# Reshaping an antibody interface against thymidylate synthase

Target, thymidylate synthase (possibly a single domain): MERKYELSTGILECYPLYAIFHFNAPFYDRDEAKEFVQTIDTHYKNRKCVVISNREMAKNVNPEVYNSVKSKCVIGIAIVSNSEIVKKEAYNEQGLFEGAFSYFGTIEEAEDWAKTVISDY

Starting antibody Fv, with heavy (H:) and light (L:) chains each numbered sequentially: VH: QVHLQQSGAELMKPGASVKISCKATGYTLRSYSLEWVKQRPGHGLEWLGEIHPASGLTHYNEKFKGKATFTTDTSSNTAYMQLSSLTSEDSAVYYCSRRIYFYKNSYWGQGTSVTVSS VL: DIVMTQATPSIPVTPGESVSISCRSNKSQEDEEVGIYYYWFLQRPGQSPRLLIFRTSERASGVPDRFSGSGSGTAFTLRISRVEAADVGIYFCLQRVGHNRTFGAGTKLELK

The two are predicted to dock like this:
């Protein structure tokens, strides 16, 4: 782990190829997305990464933020949850992000996927 | 050296079903989404939809819901599209394509011709 | 429904000339909460489509800089400077809005 950041919406753990975001907030809208993207882009600079979003429960995530607040570094997003509600939420989000997007039941599956996304980039 | 190899041409009767394959080499199919595109002679291109192989989630163009069904087999690194209840309007060349991403790569299969006899 | 219009079905050119190919959408790019992205493709005779331009103006890998894309609002242009014989084929524009992708009908580029 290169560094950990505490954001208004959760804890971001940054690794060389991917970051794990432990989402813990009631909402995720334009201001929250701006904070997140600024942190990611400041940390990774000219590197590319996959974001692994660890979501224990469904949240009021505004899916349109993927296109209104854009990262220079993020080329893929994995949603991690065992909730069917979060799975349906992720379904609505995947068409709105222009990079690689997937859903997994475990962080380990998401980490393996993130490595292949970066390697295939 | 990403390559998408599609199955061969199909001659079909009305009412039948056909399944087209798209084998990926040079990358892991589950890493990226795959799209399907239809092209009829003298017409433009029509997007049929996409599948996200790692999750199995699909998005279909509303026009082709019930007509096209997308699946993948991760063990063979192969995507499939099934067309059901074939009519002469389904006669076309069908392409698989790795979804266009903002990081500048585009890869297309060679196309599979489907001909539905009248 | 989204409609992508390529008003000119065919453009004859002489090698070495410059040409512009136009595409118009019935839906504006002004809604920042819904991503709207524009692409250009070339399909040479007997070949699969090849991506030339994504995000209105960004060249895909391996595309020469004599290809450039531009546009705003509902009007988009692909410019080809110093046309070559290999540029013959059909050029398609594409709009992506959310989950949906809509191609234009195509513009054929022909040598005189």
């Amino acid at each position: 782990m290169e560094r950990k950041y505490e954001l208004s919406t959760g804890i971001l753990e940054c690794y060389p190829l991917y970051a794990i975001f432990h989402f813990n907030a009631p909402f995720y809208d334009r201001d929250e997305a701006k904070e997140f993207v600024q942190t990611i882009d400041t940390h990774y600079k000219n590197r590319k990464c996959v974001v692994i979003s660890n979501r224990e429960m469904a949240k009021n995530v505004n899916p349109e933020v993927y296109n209104s607040v854009k990262s220079k570094c993020v080329i893929g997003i994995a949603i991690v949850s065992n909730s069917e509600i979060v799975k349906k939420e992720a379904y609505n989000e995947q068409g709105l992000f222009e990079g690689a997007f997937s859903y997994f039941g475990t962080i380990e599956e998401a980490e393996d996927w993130a490595k292949t996304v970066i390697s295939d980039y | 050296q990403v390559h998408l190899q599609q199955s061969g041409a199909e001659l079909m009767k009305p009412g039948a079903s056909v399944k087209i394959s798209c084998k990926a080499t040079g990358y892991t199919l589950r890493s990226y989404s795959l799209e399907w595109v239809k092209q009829r002679p003298g017409h433009g291109l029509e997007w049929l939809g996409e599948i996200h192989p790692a999750s199995g989630l699909t998005h279909y163009n509303e026009k082709f819901k019930g007509k096209a069904t997308f699946t993948t087999d991760t063990s063979s690194n192969t995507a499939y599209m099934q067309l059901s209840s074939l009519t002469s309007e389904d006669s076309a060349v069908y392409y698989c394509s790795r979804r266009i991403y903002f990081y500048k790569n585009s890869y297309w299969g060679q196309g599979t011709s489907v001909t539905v006899s009248s | 429904d989204i409609v992508m219009t390529q008003a000119t079905p065919s453009i004859p050119v002489t090698p070495g000339e410059s040409v512009s190919i136009s595409c118009r959408s019935n839906k504006s790019q002004e809604d920042e909460e819904v991503g709207i992205y524009y692409y250009w493709f070339l399909q040479r005779p007997g070949q699969s489509p090849r991506l030339l331009i994504f995000r209105t103006s960004e060249r895909a890998s391996g595309v020469p800089d004599r290809f450039s894309g531009s546009g705003s609002g509902t009007a988009f242009t692909l410019r080809i400077s110093r046309v070559e014989a290999a540029d013959v084929g059909i050029y398609f524009c594409l709009q992506r809005v959310g989950h949906n992708r809509t191609f234009g009908a195509g513009t054929k580029l022909e040598l005189k």

Every structure and every effect on binding here comes from computation, not experiment.

## Step 1: H:R30T and H:A54S

Q: Would H:R30T with H:A54S likely compromise the binder's hold on the target?

A: Yes, the predicted hold is far weaker. In the starting design, H:R30 in CDR-H1 hydrogen-bonds through its backbone to target W113, and H:A54 in CDR-H2 rests against target F104. The variant cannot be placed reliably, so its contacts are unknown and neither replacement can be singled out.

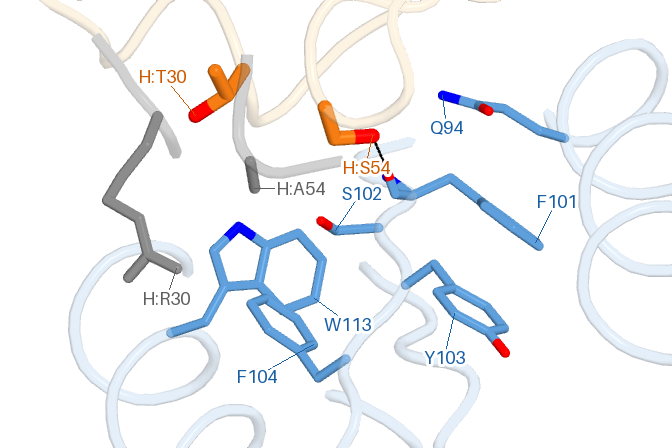
H:R30T and H:A54S near target W113 and F104, with old side chains gray, new ones orange and target residues blue. Throughout, dashed lines are the polar contacts of just the one model drawn; the text counts only contacts that most of the models share.

## Step 2: H:S31G

Q: Does H:S31G hurt or help binding?

A: It hurts badly, in the prediction. H:S31 in CDR-H1 hydrogen-bonds to target T116 and D120, lies against V117, and makes a backbone hydrogen bond to W113. The variant has no dependable pose. Glycine plausibly costs so much because it offers this patch no side chain and makes the loop more flexible.

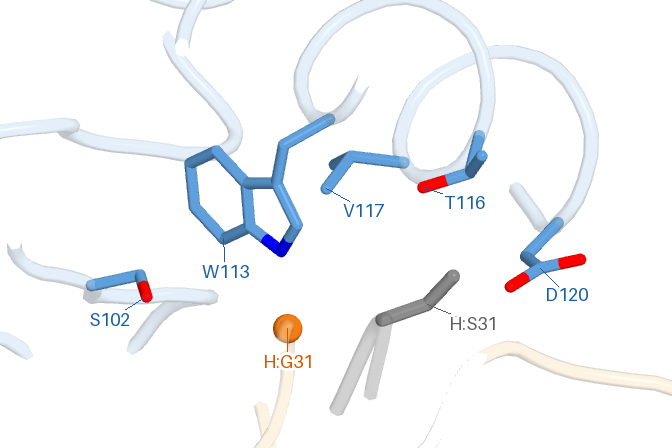
H:S31G with target W113, T116, V117 and D120.

## Step 3: L:G35W

Q: Should I expect L:G35W to leave binding intact, or change it?

A: Expect a large change for the worse. L:G35 in CDR-L1 only grazes target N67. With tryptophan there, the modelled complex becomes uncertain, perhaps because the large indole ring does not fit or the loop cannot keep its shape.

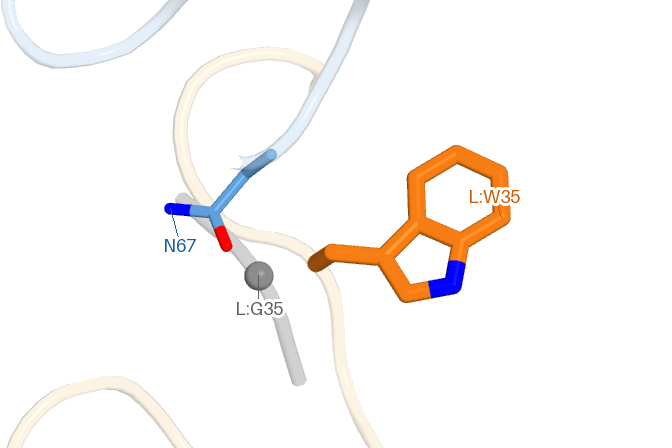
L:G35W beside target N67.

## Step 4: H:S31Y and H:Y103L

Q: Can I order H:S31Y with H:Y103L without worrying about losing binding?

A: No, binding likely drops. One replacement trades the small hydroxyl side chain near target T116 and D120 for a ring. The other removes the CDR-H3 ring that sits against target I75 and Y121. No trustworthy pose emerges, and the pair does not reveal which is responsible.

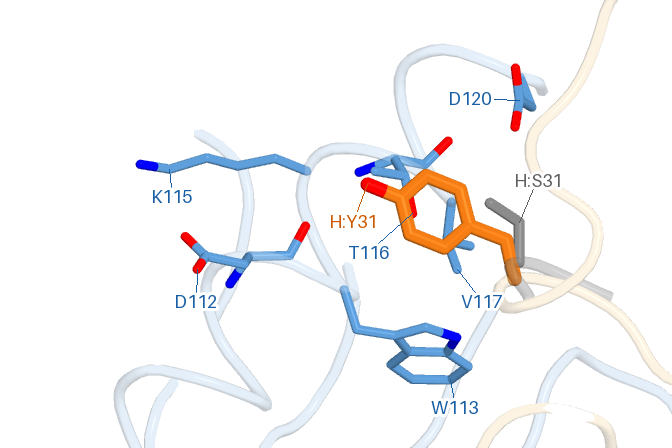
H:S31Y, laid onto the earlier design's pose, near target W113, T116 and D120.

## Step 5: H:F102N and H:Y103F

Q: Would H:F102N with H:Y103F likely loosen the binder's grip?

A: Yes, the grip is predicted to weaken. In CDR-H3, H:F102 covers target E98 and G99, while H:Y103 meets target I75 and Y121. Asparagine gives up a broad nonpolar face, and phenylalanine keeps a ring but drops the hydroxyl. Either could matter, and the variant's position is too uncertain to say.

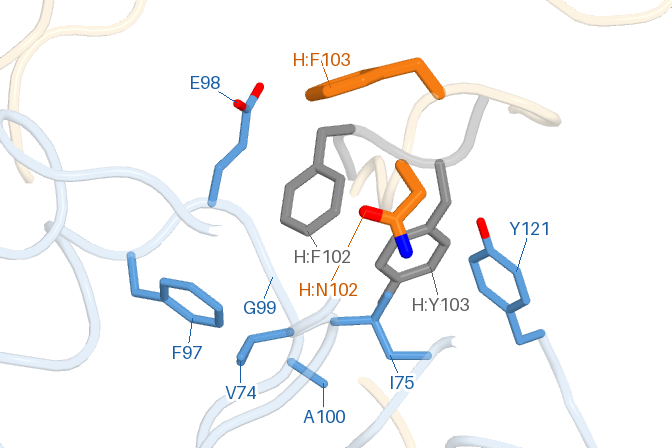
H:F102N and H:Y103F, laid onto the earlier design's pose, near target I75, E98, G99 and Y121.

## Step 6: H:S55T and H:Y103T

Q: Do H:S55T and H:Y103T together help or hurt?

A: They hurt predicted binding severely. H:S55 in CDR-H2 just brushes target S102 and Y103, and threonine adds a methyl there. At H:103, threonine is probably too short to reach target I75 and Y121 as tyrosine does. That remains a guess, since the replacements come together and yield no reliable structure.

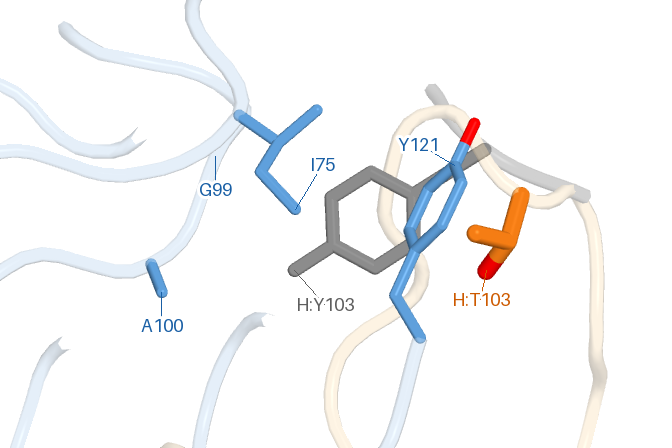
H:Y103T, laid onto the earlier design's pose, near target I75 and Y121.

## Step 7: H:S31Q and L:Y37D

Q: Should I expect binding to survive H:S31Q with L:Y37D unchanged?

A: No, expect it to get much worse. L:Y37 in CDR-L1 hydrogen-bonds to target N67 and leans on E98, so aspartate removes a ring and may bring like charges together. Glutamine at H:31 lengthens the polar side chain facing target T116 and D120. With the pose unresolved, their effects cannot be separated.

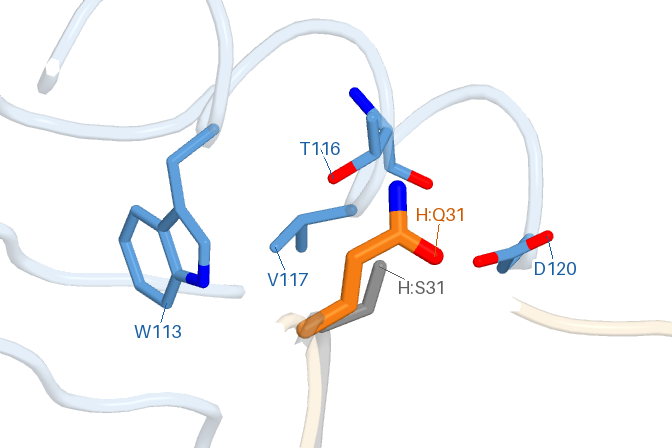
H:S31Q, laid onto the earlier design's pose, near target W113, T116, V117 and D120.

## Step 8: H:S31D and L:E33D

Q: Is it safe for binding to order H:S31D with L:E33D?

A: No, binding likely falls sharply. Aspartate at H:31 could repel target D120, which the serine hydrogen-bonds to. L:E33 in CDR-L1 only skims target E64, and its replacement shortens the side chain while keeping the charge. No credible pose is available to test the repulsion idea, and the starting design remains the running best.

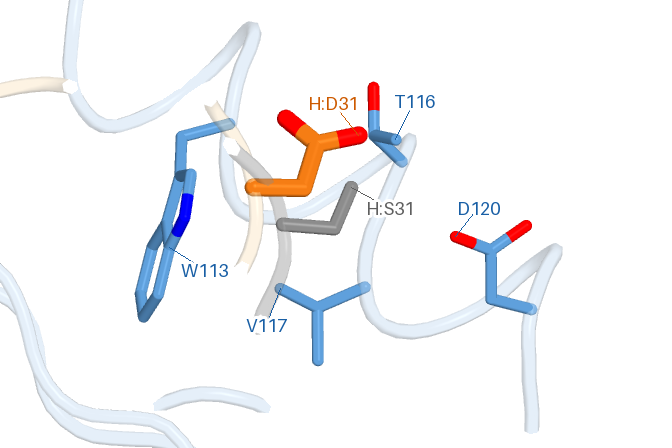
H:S31D with target W113, T116, V117 and D120.

## Step 9: H:S31Y and L:G35P

Q: Would H:S31Y with L:G35P likely compromise the hold on the target?

A: Unlikely; the hold probably tightens, and this becomes the running best. H:Y31 gives up the serine's hydrogen bonds to target T116 and D120, but nestles against F104, W113 and T116 and keeps the backbone bond to W113. L:P35 presses on target Y66 and N67, where glycine hardly reached N67. Both rings seem to suit these partly aromatic patches, though they share the credit here.

Elsewhere, H:S33 and H:S55 gain hydrogen bonds to target Q94 and K87, and H:H52 meets target Y91. H:R30 loses its bond to target W113, and H:Y32 loses both its contact with target A100 and its bond to the V117 backbone.

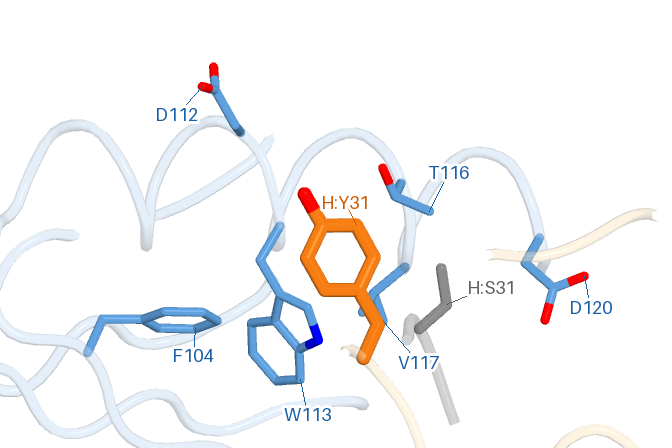
H:S31Y with target F104, W113, T116 and D120.

## Step 10: H:A54S and L:H99N

Q: Does H:A54S with L:H99N hurt or help?

A: It helps in the prediction, and both replacements join the running best. H:54 stays marginal, its light touch shifting from target S102 and Y103 to S102 and F104. In CDR-L3, L:H99 lies against target Y91, Q94 and G95 and bonds to the Y91 backbone, whereas the smaller L:N99 bonds to the G95 backbone.

H:H52 also loses target Y91, and H:R98 loses a salt bridge to target D120. These contacts do not readily explain the gain.

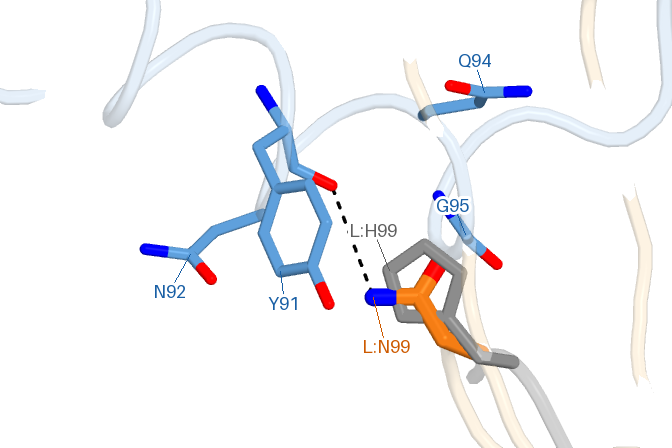
L:H99N with target Y91, N92, Q94 and G95.

## Step 11: H:S54T

Q: Should I expect H:S54T to change binding or leave it intact?

A: Expect it to stay about the same. Threonine's extra methyl turns a glancing contact with target S102 and F104 into firmer packing on F104. The position appears to tolerate either small hydroxyl side chain, and the running best keeps serine.

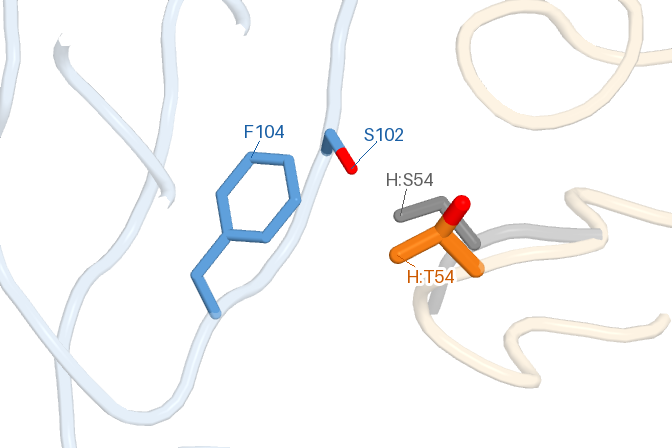
H:S54T beside target S102 and F104.

## Step 12: H:E50D and H:S54G

Q: Can I order H:E50D with H:S54G and count on keeping binding?

A: No, binding likely declines. Both replacements shorten CDR-H2 side chains. H:50 loses its faint contact with target Q94, and H:54 no longer reliably reaches target S102 or F104. H:H52 gains a hydrogen bond to target S102, apparently too little to compensate for one or both changes.

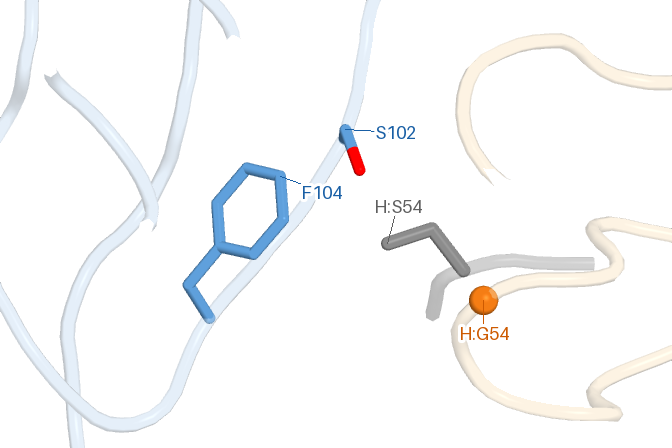
H:S54G beside target S102 and F104.

## Step 13: H:Y31S and L:P35G

Q: Would H:Y31S with L:P35G likely weaken the hold?

A: Yes, and by a wide predicted margin. Undoing step 9 leaves H:S31 with only its backbone bond to target W113, while L:G35 loses target Y66 and scarcely meets N67. H:Y32 also slips off target V117, and L:Q29 off target N67. H:Y103 gains contacts with target I75 and G99, but the result supports keeping the tyrosine and proline pair.

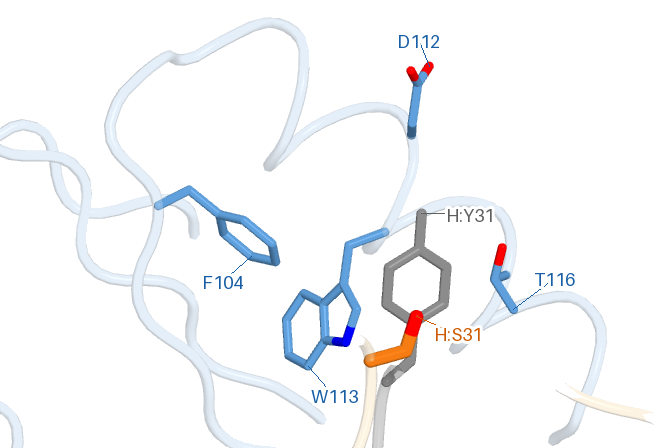
H:Y31S with target F104, D112, W113 and T116.

## Step 14: H:Y32R and H:Y101I

Q: Do H:Y32R and H:Y101I help or hurt binding?

A: They hurt greatly, as modelled. H:Y32 in CDR-H1 rests on target V117 and hydrogen-bonds to D120, while H:Y101 in CDR-H3 lies over target G99 and A100. Arginine could in principle pair with D120, but the variant finds no convincing pose. Losing either flat ring may be the cause.

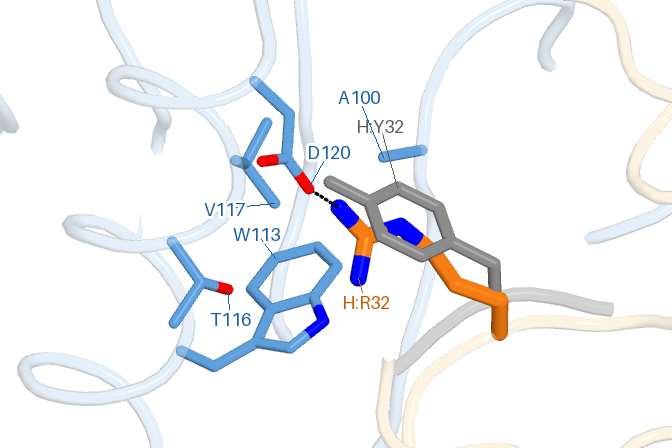
H:Y32R with target A100, V117 and D120.

## Step 15: L:P35A

Q: Should I expect L:P35A to leave binding as it is?

A: No, expect a large change for the worse. Alanine still reaches target N67 but loses Y66, despite new contacts from H:H59 to target Y91 and from H:Y103 to target I75. This single replacement shows that the proline matters in its own right, probably by covering Y66, stiffening CDR-L1, or both.

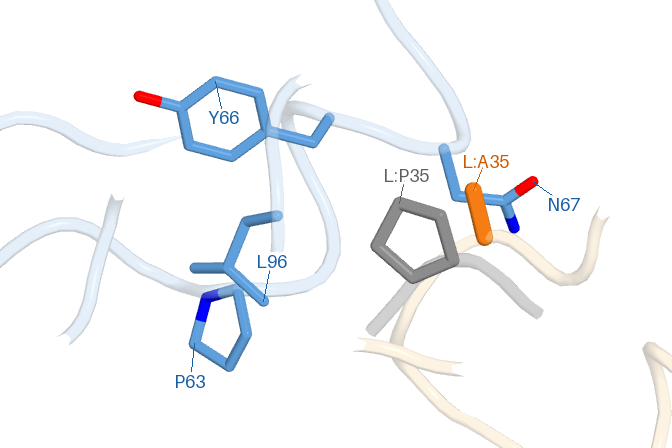
L:P35A with target P63, Y66, N67 and L96.

## Step 16: H:L57F

Q: Can I order H:L57F without fear of losing binding?

A: Yes, binding should improve, and this becomes the running best. Leucine at this CDR-H2 position contacts only target Y91. Phenylalanine keeps that contact and extends to target K87, A90, Q94 and Y103, while H:S54 settles against target F104. The broader ring likely fills a space between helix and strand that leucine leaves open.

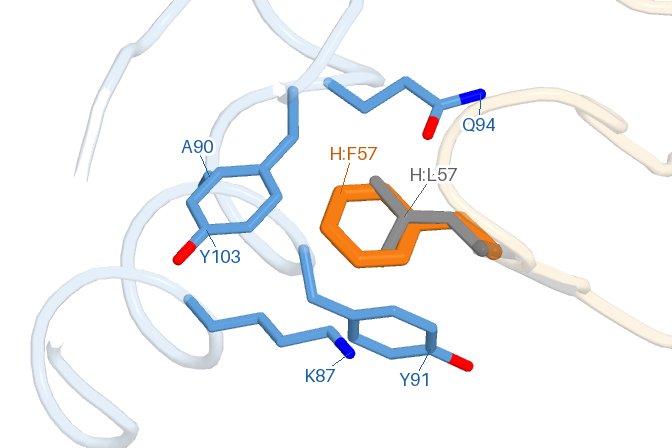
H:L57F with target K87, A90, Y91, Q94 and Y103.

## Step 17: H:Y32M and H:S55V

Q: Would H:Y32M with H:S55V likely compromise the hold?

A: Yes, the predicted loss is large. Methionine keeps target V117 but loses the tyrosine's hydrogen bond to D120. Valine keeps target Y103 and adds K87. Meanwhile H:Y31 loses target T116, H:F57 loses target A90, and H:R99 loses its bond to the target Q94 backbone.

New salt bridges from H:R30 and H:R98 to target E109 and D120, and a contact from H:K104 to target Y121, do not rescue it. The missing hydroxyl at H:32 is a plausible cause, but the valine could also be responsible.

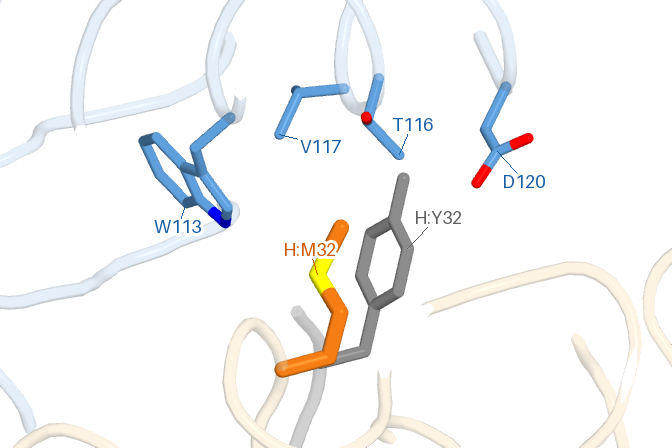
H:Y32M with target W113, T116, V117 and D120.

## The final design

The overall best is the step 16 design, carrying H:S31Y, H:A54S, H:L57F, L:G35P and L:H99N. Its modelled interface is confident, and its predicted binding is far better than the start's.

Final sequence: VH: QVHLQQSGAELMKPGASVKISCKATGYTLRYYSLEWVKQRPGHGLEWLGEIHPSSGFTHYNEKFKGKATFTTDTSSNTAYMQLSSLTSEDSAVYYCSRRIYFYKNSYWGQGTSVTVSS VL: DIVMTQATPSIPVTPGESVSISCRSNKSQEDEEVPIYYYWFLQRPGQSPRLLIFRTSERASGVPDRFSGSGSGTAFTLRISRVEAADVGIYFCLQRVGNNRTFGAGTKLELK

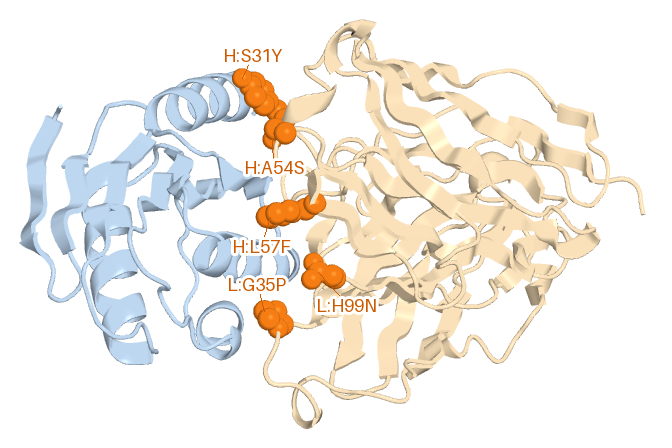
The whole final complex, with the target pale blue, the binder pale orange and side chains that differ from the start as orange spheres.

## What this target wants from a binder

The predictions favor rings on three patches. Phenylalanine at H:57 spans the surface around target Y91 and Y103, and proline at L:35 meets target Y66 and N67. Single replacements support both. Tyrosine at H:31 sits against target F104, W113 and T116, though its gain appears only alongside the proline.

They also favor keeping H:Y32 at target V117 and D120, and H:Y101, H:F102 and H:Y103 across target I75, E98 to A100, and Y121. Every variant altering these fares worse, although each carries a second replacement.

Polar side chains complete the modelled interface. H:R99, L:R96 and L:N99 hydrogen-bond to the target backbone at Q94, G95 and F97, while L:Y37, L:Y39 and positively charged L:R55 surround target E98. At H:54, serine or threonine serves equally well.

The clearest things to avoid are glycine at H:31 and alanine or tryptophan at L:35. On evidence from paired replacements only, the predictions also discourage placing acids next to target D120 or E98, and shortening H:50 and H:54 together.